The target is DNA primase from Roseovarius, possibly a single domain of it.

Target sequence: MQRIFALALAALVLPGGALADKAADCAATTGIVADAVNERSGGNTQQGAIDVLTSDEGGIEEKYAPAVPMLVEWVYTLPEDQLNDAVAESFSEACLAHD

Starting nanobody binder, numbered sequentially like the target: QVQLVESGGGPVEAGGSLRLSCAASGRTLSLYSVAWFRQAPGKEREFLSVLRLGREPASIADSVKGRFTMSRDPAKITVYLQMNGLKPEDTAVYYCAATKNGRIRYLLQESAYDDWGQGTQVTVSS

Backbone model:
């Protein structure tokens, strides 16, 4: 298993499946994943990460707000030794490859 | 680990405009948060603006809000700082900085950024 298998599943369940712009959806959700990794790596709790992401400071466009809890929860299940910038990179690749 | 290059600085008259560019050498900034800072002579580096992955519009410091705007080109190779209504107080070296890491509330701090450009001089004459 060279890749984090759960990343592909998370990308497939996002509400953007019917949206007009796959690249925009992937960029926005990858941004949420990257933020969640950084919040967890910096010592924030799962709920703390959700709170900051959904606050004005988080800057999440409203149509992606429903995805925040699911993506954060998933990131908080990852093994600590996998928690790095490759998570967002792998998520972006899986999202863009999804049809 | 990304090499950043700023351009577009130079002399400008008060009230004028400049557009600064920041590009990564040979790669995109698509997975990076990118920020602009400036440093006036004898002063500490000051945060101006940050554009985060998957976010529009950029966060902009109150001191330049309404005059400066930040954007990213569609190919995500270059980010820009549009500076309007320039004042002599805007004279400084302007730096871009980038990171893939950094908690949301820490991105206004220079310590959050791993990679820095060399800086471009902006000189506003009165």
């Amino acid at each position: 298993m060279q890749r984090i298998f759960a990343l592909a599943l998370a990308a497939l369940v996002l509400p953007g499946g019917a949206l007009a712009d796959k690249a925009a959806d992937c960029a926005a959700t990858t941004g949420i994943v990257a933020d969640a990794v950084n919040e967890r790596s910096g010592g924030n709790t799962q709920q703390g990460a959700i709170d900051v992401l959904t606050s004005d400071e988080g800057g999440i466009e409203e149509k992606y707000a429903p995805a925040v809890p699911m993506l954060v929860e998933w990131v908080y299940t990852l093994p600590e030794d996998q928690l790095n910038d490759a998570v967002a990179e792998s998520f972006s690749e899986a999202c863009l490859a999804h049809d | 680990q990304v090499q950043l290059v700023e351009s577009g600085g130079g002399p400008v008259e008060a009230g004028g405009s400049l557009r600064l560019s920041c590009a990564a050498s040979g790669r995109t900034l698509s997975l990076y948060s990118v920020a602009w800072f400036r440093q006036a002579p004898g002063k500490e580096r000051e945060f101006l603006s940050v554009l985060r992955l998957g976010r529009e519009p950029a966060s902009i410091a109150d001191s330049v809000k309404g005059r400066f705007t930040m954007s990213r080109d569609p190919a995500k190779i270059t980010v820009y700082l549009q500076m309007n209504g320039l004042k002599p107080e805007d004279t400084a070296v302007y730096y871009c900085a980038a990171t893939k890491n950094g908690r949301i509330r820490y991105l206004l701090q220079e310590s959050a950024y791993d990679d820095w450009g060399q800086g471009t001089q902006v000189t506003v004459s009165s």

All structures and binding outcomes here are computed, and none has been checked by experiment.

## Mutant 1

Are G to L at position 54 (CDR2) and R to K at 103 (CDR3) harmful or helpful to the starting binder's complex?

Prediction: Helpful. Binder K103 keeps the packing on target E39 and G42 and the hydrogen bond to G42's backbone, but loses the salt bridge to E39. L54 makes no lasting contact, and the pose shifts. These contacts do not explain the gain. The mutant becomes the template, the best design so far.

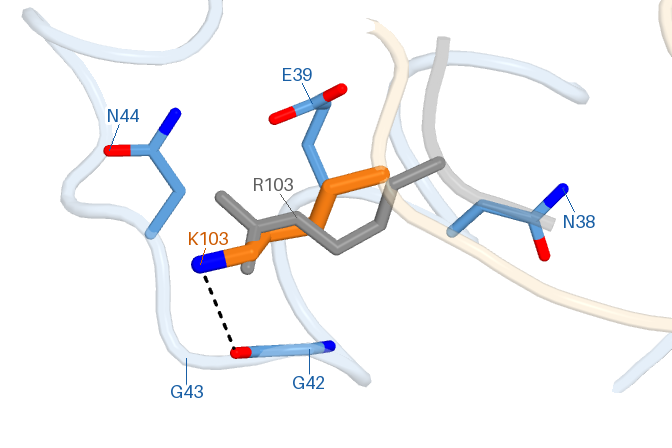
R to K at 103 near target E39 and G42, with the old side chain gray, the new one orange and target residues blue. Dashes in these pictures mark polar contacts in a single prediction; the text follows the consensus of the predictions, so the two can differ.

## Mutant 2

Could R to H at position 55 and R to W at 105 give the binder a tighter hold?

Prediction: No, a much looser one, with no reliable pose. In the template, R55 rests on target G31, while R105 packs on target V52 and pairs with E57. Tryptophan cannot form that salt bridge, which may contribute.

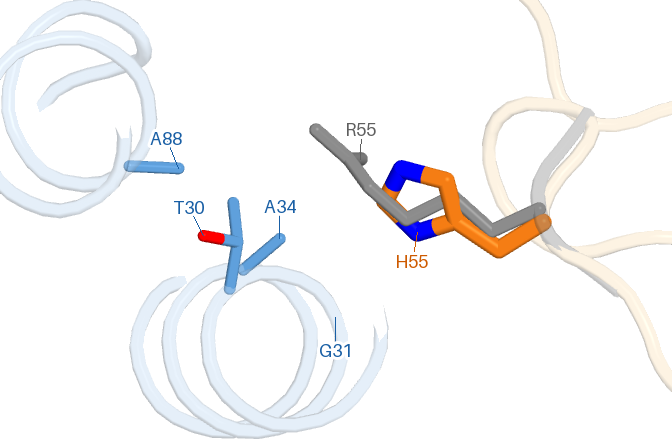
R to H at 55, overlaid on the template's pose near target T30 and G31.

## Mutant 3

With L to W at position 53 and L to A at 54, does the binder bind more tightly or loosely than the template?

Prediction: More tightly, making this the new template. L53 only grazed target A34 and N38, and W53 has no steady partner; A54 now brushes target G31 and A34. The benefit may be indirect, as binder R55 gains packing on target I60 and binder N101 a hydrogen bond to target N38.

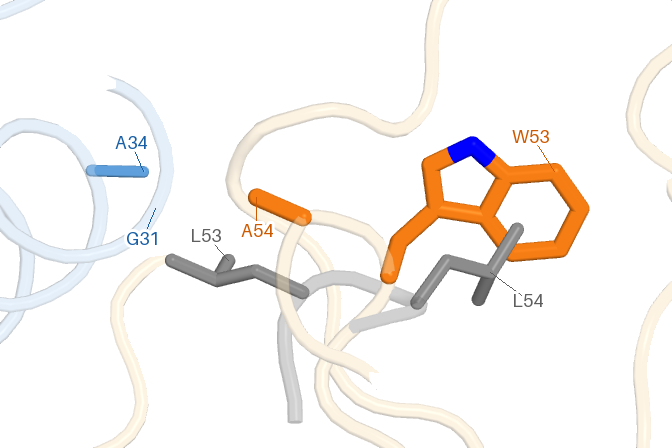
L to W at 53 and L to A at 54 near target G31 and A34, with the old binder overlaid on the new pose.

## Mutant 4

True or false: with L to F at position 31, N to S at 101 and K to R at 103, the binder binds less well than the template.

Prediction: True, far less well. L31, in CDR1, packs on target A34, V37, N38, N84 and D85, whereas F31 retains only D85, perhaps fitting poorly. S101 loses the hydrogen bond to target N38. R103 restores the salt bridge to target E39, but the pose shifts and binder K100 loses its own to target D85.

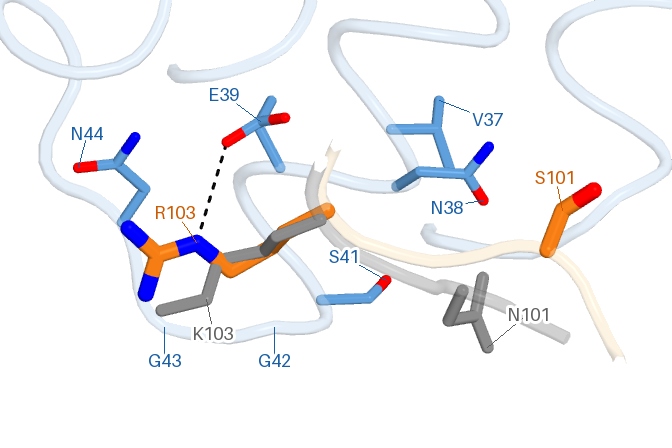
N to S at 101 and K to R at 103 near target N38, E39 and G42.

## Mutant 5

Do T to Y at position 28, L to M at 31 and R to N at 55 harm or help the complex?

Prediction: They harm it greatly, leaving no credible pose. T28 only skimmed target D85, but L31 packed broadly and R55 formed a salt bridge with target D35. No single mutation can be blamed.

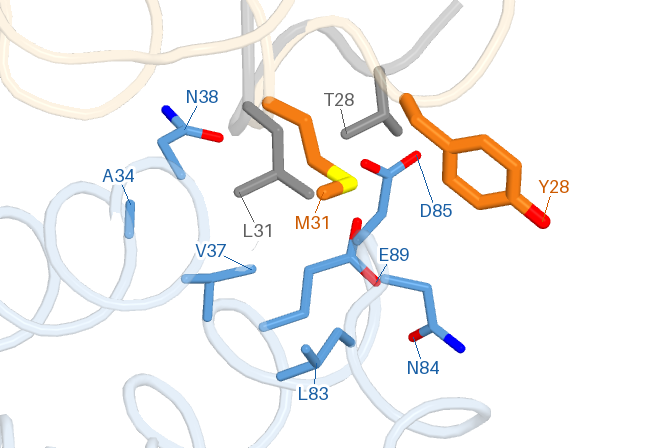
T to Y at 28 and L to M at 31, overlaid on the template's pose near target V37, N38 and D85.

## Mutant 6

Could P to K at position 57 and R to L at 105 tighten the binder's hold?

Prediction: No, it loosens greatly. K57 reaches target G59, where proline had no steady contact. L105 still packs on target V52 and E57 but lacks the charge for a salt bridge. Binder L31 also loses target A34, V37 and its backbone hydrogen bond to N38.

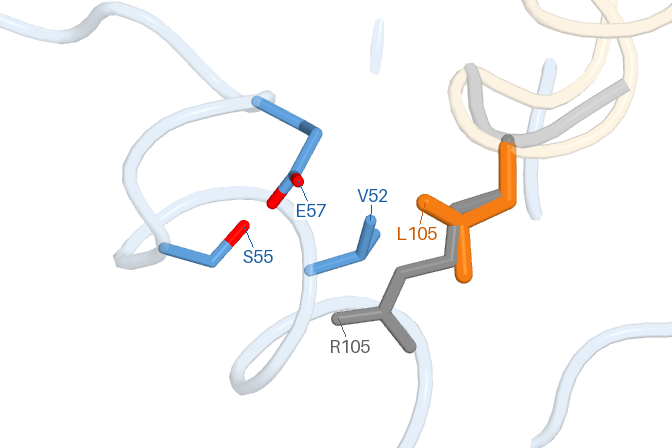
R to L at 105 near target V52 and E57.

## Mutant 7

Is the mutant with P to K at position 57 and G to Q at 102 a tighter or looser binder than the template?

Prediction: Far looser. K57 again meets target G59, and Q102, like glycine, only grazes target N38. Binder L31 loses its contacts with target V37 and N38, a plausible source of the drop.

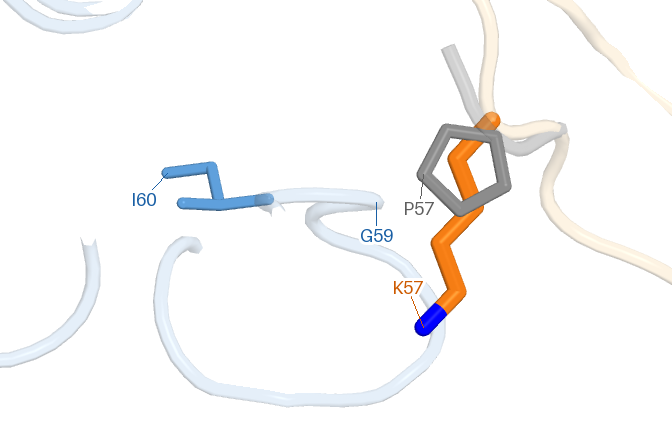
P to K at 57 near target G59 and I60, with the old binder overlaid on the new pose.

## Mutant 8

True or false: L to A at position 31, A to G at 54 and N to S at 101 weaken binding.

Prediction: True, severely. Neither A31 nor G54 holds a steady contact, S101 loses the hydrogen bond to target N38 and the packing on S41, and the pose shifts. Alanine is probably too short to cover leucine's patch.

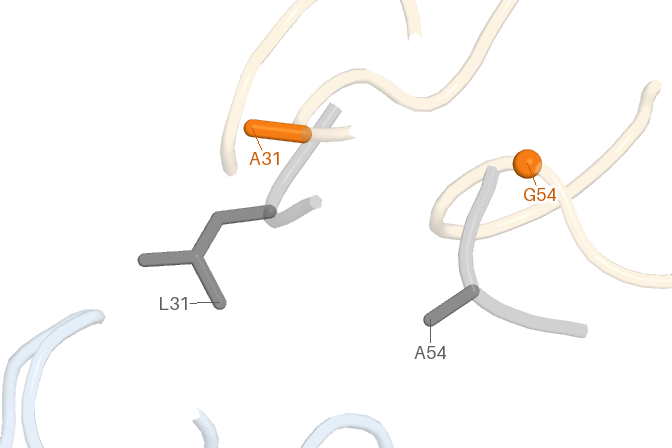
L to A at 31 and A to G at 54, with the old binder overlaid on the new pose and no target residue close enough to draw.

## Mutant 9

Are R to G at position 55 and P to K at 57 harmful or helpful?

Prediction: Very harmful, and no dependable pose emerges. Glycine lacks the side chain that paired with target D35 and packed on G31 and I60. Adding glycine while removing proline may also make CDR2 more flexible.

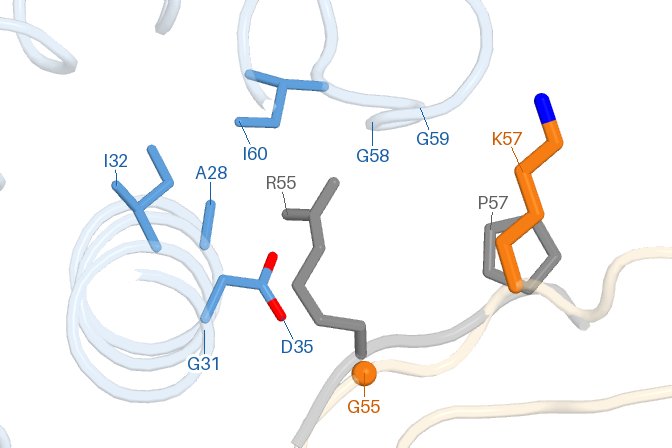
R to G at 55 and P to K at 57, overlaid on the template's pose near target D35, G59 and I60.

## Mutant 10

Could S to K at position 30 and R to H at 55 strengthen the binder's grip?

Prediction: No, the grip stays similar, and the template stands. K30 forms a salt bridge with target E89, where serine only brushed A34 and D85. H55 trades the salt bridge to target D35 for a hydrogen bond and loses I60. Gain and loss may cancel.

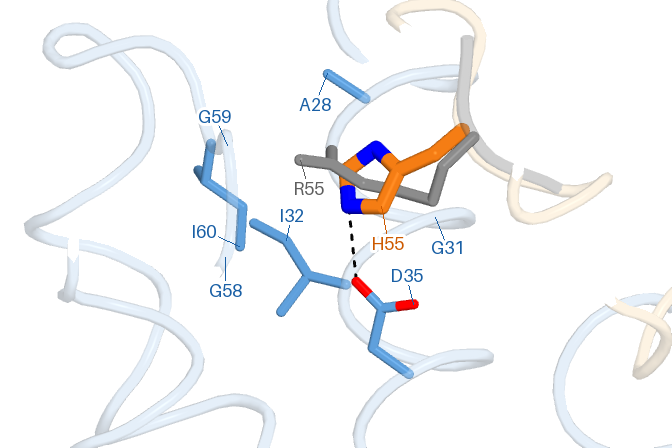
R to H at 55 near target G31 and D35.

## Mutant 11

Do R to G at position 105 and E to P at 110 make a tighter or looser binder?

Prediction: Much looser, with no trustworthy pose. E110 had no steady contact, though proline could distort CDR3. Like the earlier replacements at 105, glycine removes the positive charge facing target E57, suggesting that it matters.

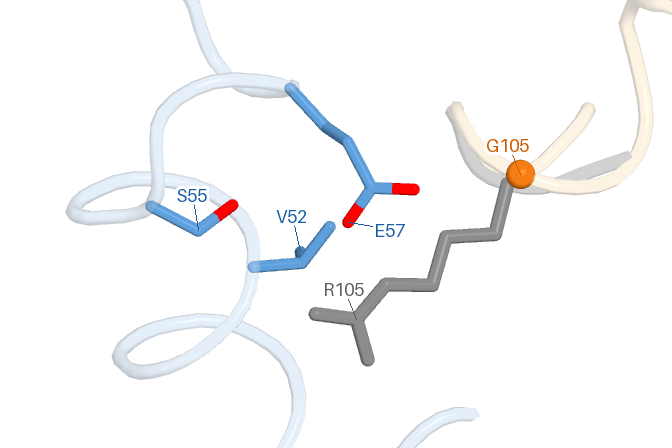
R to G at 105, overlaid on the template's pose near target V52 and E57.

## Mutant 12

True or false: with R to F at position 52, N to Q at 101 and I to T at 104, the binder falls short of the template.

Prediction: True, by far, and its placement is uncertain. Phenylalanine cannot reproduce R52's salt bridge to target D35 or hydrogen bond to G58's backbone. Glutamine lengthens the side chain bonded to target N38, and threonine offers less nonpolar surface to target V52. Each could contribute.

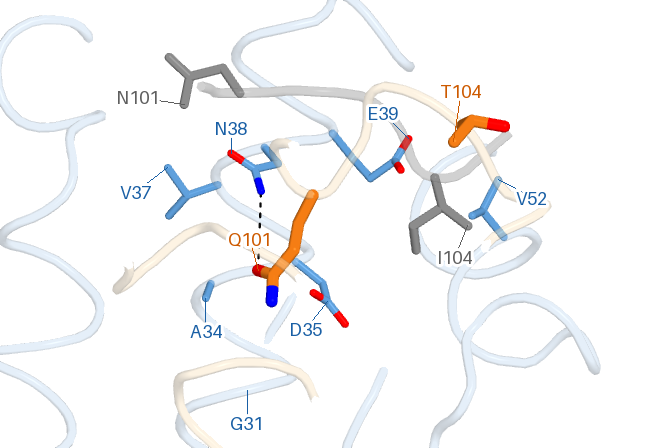
N to Q at 101 and I to T at 104 near target N38, E39 and V52.

## Mutant 13

Do K to N at position 100 and I to N at 104 harm or help the complex?

Prediction: They harm it badly, and no convincing pose remains. Neutral N100 cannot keep lysine's salt bridge to target D85, and polar N104 probably suits target V52 less well than isoleucine.

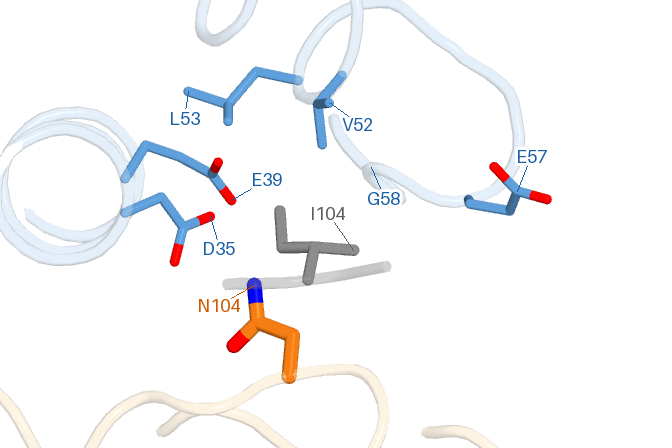
I to N at 104 near target E39, V52 and E57.

## Mutant 14

Could T to L at position 28 and R to Y at 52 give a tighter hold?

Prediction: No, a far looser one, without a reliable pose. T28 hardly touched target D85, so the likelier cause is losing R52's charge opposite target D35, although the mutations are not tested separately.

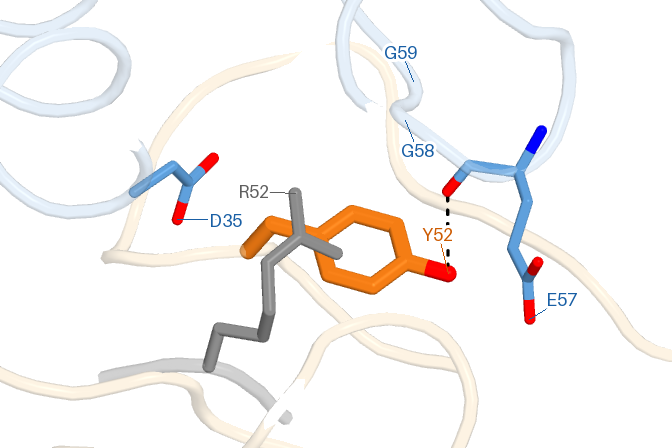
R to Y at 52 near target D35 and G58.

## Mutant 15

With S to R at position 30 and N to M at 101, is binding tighter or looser?

Prediction: Far looser, with the pose in doubt. S30 made only glancing contact, and mutant 10 accommodated a positive charge there. Suspicion falls more on methionine, a poor substitute for asparagine in hydrogen bonding to target N38.

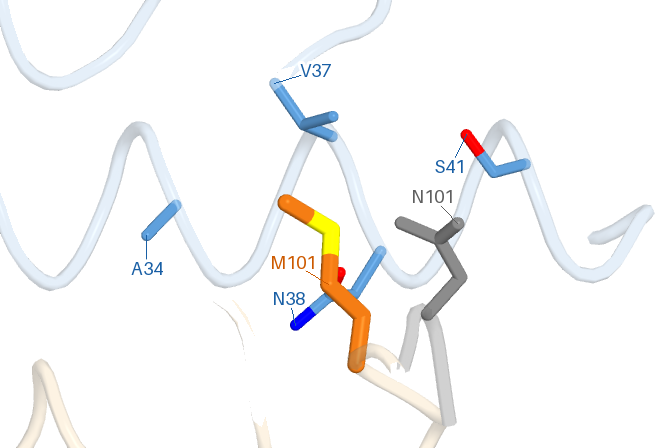
N to M at 101, overlaid on the template's pose near target N38 and S41.

## Mutant 16

True or false: with R to G at position 55, P to K at 57 and G to Q at 102, the binder binds less well than the template.

Prediction: False; it binds better and becomes the template. G55 gives up the salt bridge to target D35, K57 packs on target G59 and hydrogen bonds to its backbone, and Q102 only grazes target N38. Binder T28 gains a hydrogen bond to target E89 and binder K103 reaches target N44, while L31 and N101 lose some contact with target N38.

Mutants 7 and 9 each carried two of these mutations and fared far worse. The benefit seems to depend on the combination, in a way the contacts do not explain.

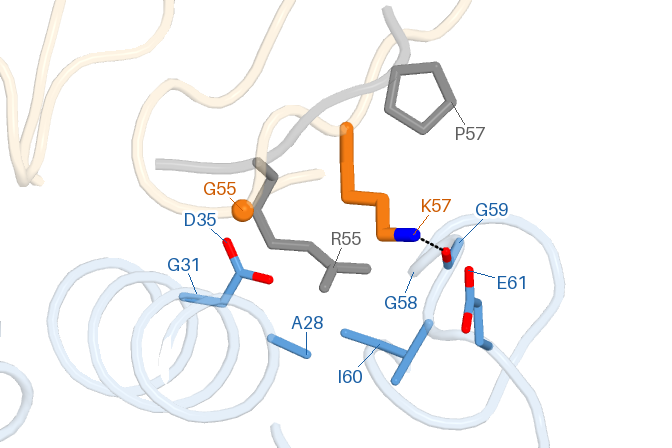
R to G at 55 and P to K at 57 near target G31, D35 and G59.

## Mutant 17

Are R to Y at position 52 and Q to Y at 102 harmful or helpful?

Prediction: Very harmful, with no credible pose. Q102 had little contact with target N38, whereas R52 paired with target D35 and bonded to G58's backbone. An uncharged ring at 52 again accompanies a large loss.

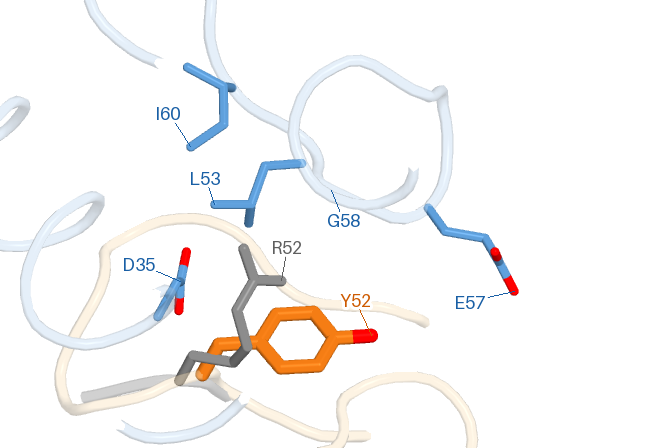
R to Y at 52, overlaid on the template's pose near target D35 and G58.

## What the predictions favor

The best design is mutant 16, predicted to bind far better than the start, with a confidently modelled interface. It carries W53, A54, G55, K57, Q102 and K103.

Final sequence: QVQLVESGGGPVEAGGSLRLSCAASGRTLSLYSVAWFRQAPGKEREFLSVLRWAGEKASIADSVKGRFTMSRDPAKITVYLQMNGLKPEDTAVYYCAATKNQKIRYLLQESAYDDWGQGTQVTVSS

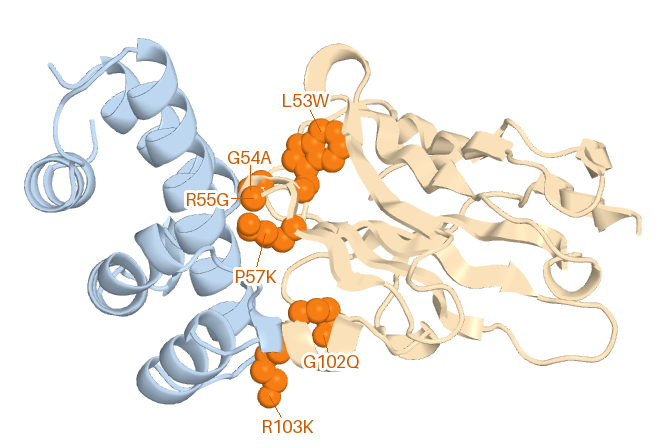
The final complex, with the target pale blue, the binder pale orange and side chains that differ from the start as orange spheres.

The predictions favor positive side chains facing the target's acidic helices: binder R52 against D35, K100 against D85 and R105 against E57. Not every salt bridge is needed, since those from binder positions 55 and 103 disappear in improved mutants.

They also favor a medium-sized nonpolar leucine at binder position 31 against target A34 and V37, a compact amide at 101 beside target N38 and S41, and isoleucine at 104, whose backbone bonds to target E39. Binder K103 supplies a long side chain to pack on target E39, G42 and N44. Binder K57, against target G59, is favored only alongside G55 and Q102.

Because every mutant combines mutations, these preferences are inferences. They argue against aromatic rings at binder position 52, removing the charge at 100 or 105, polar residues at 104, and replacing L31 or N101.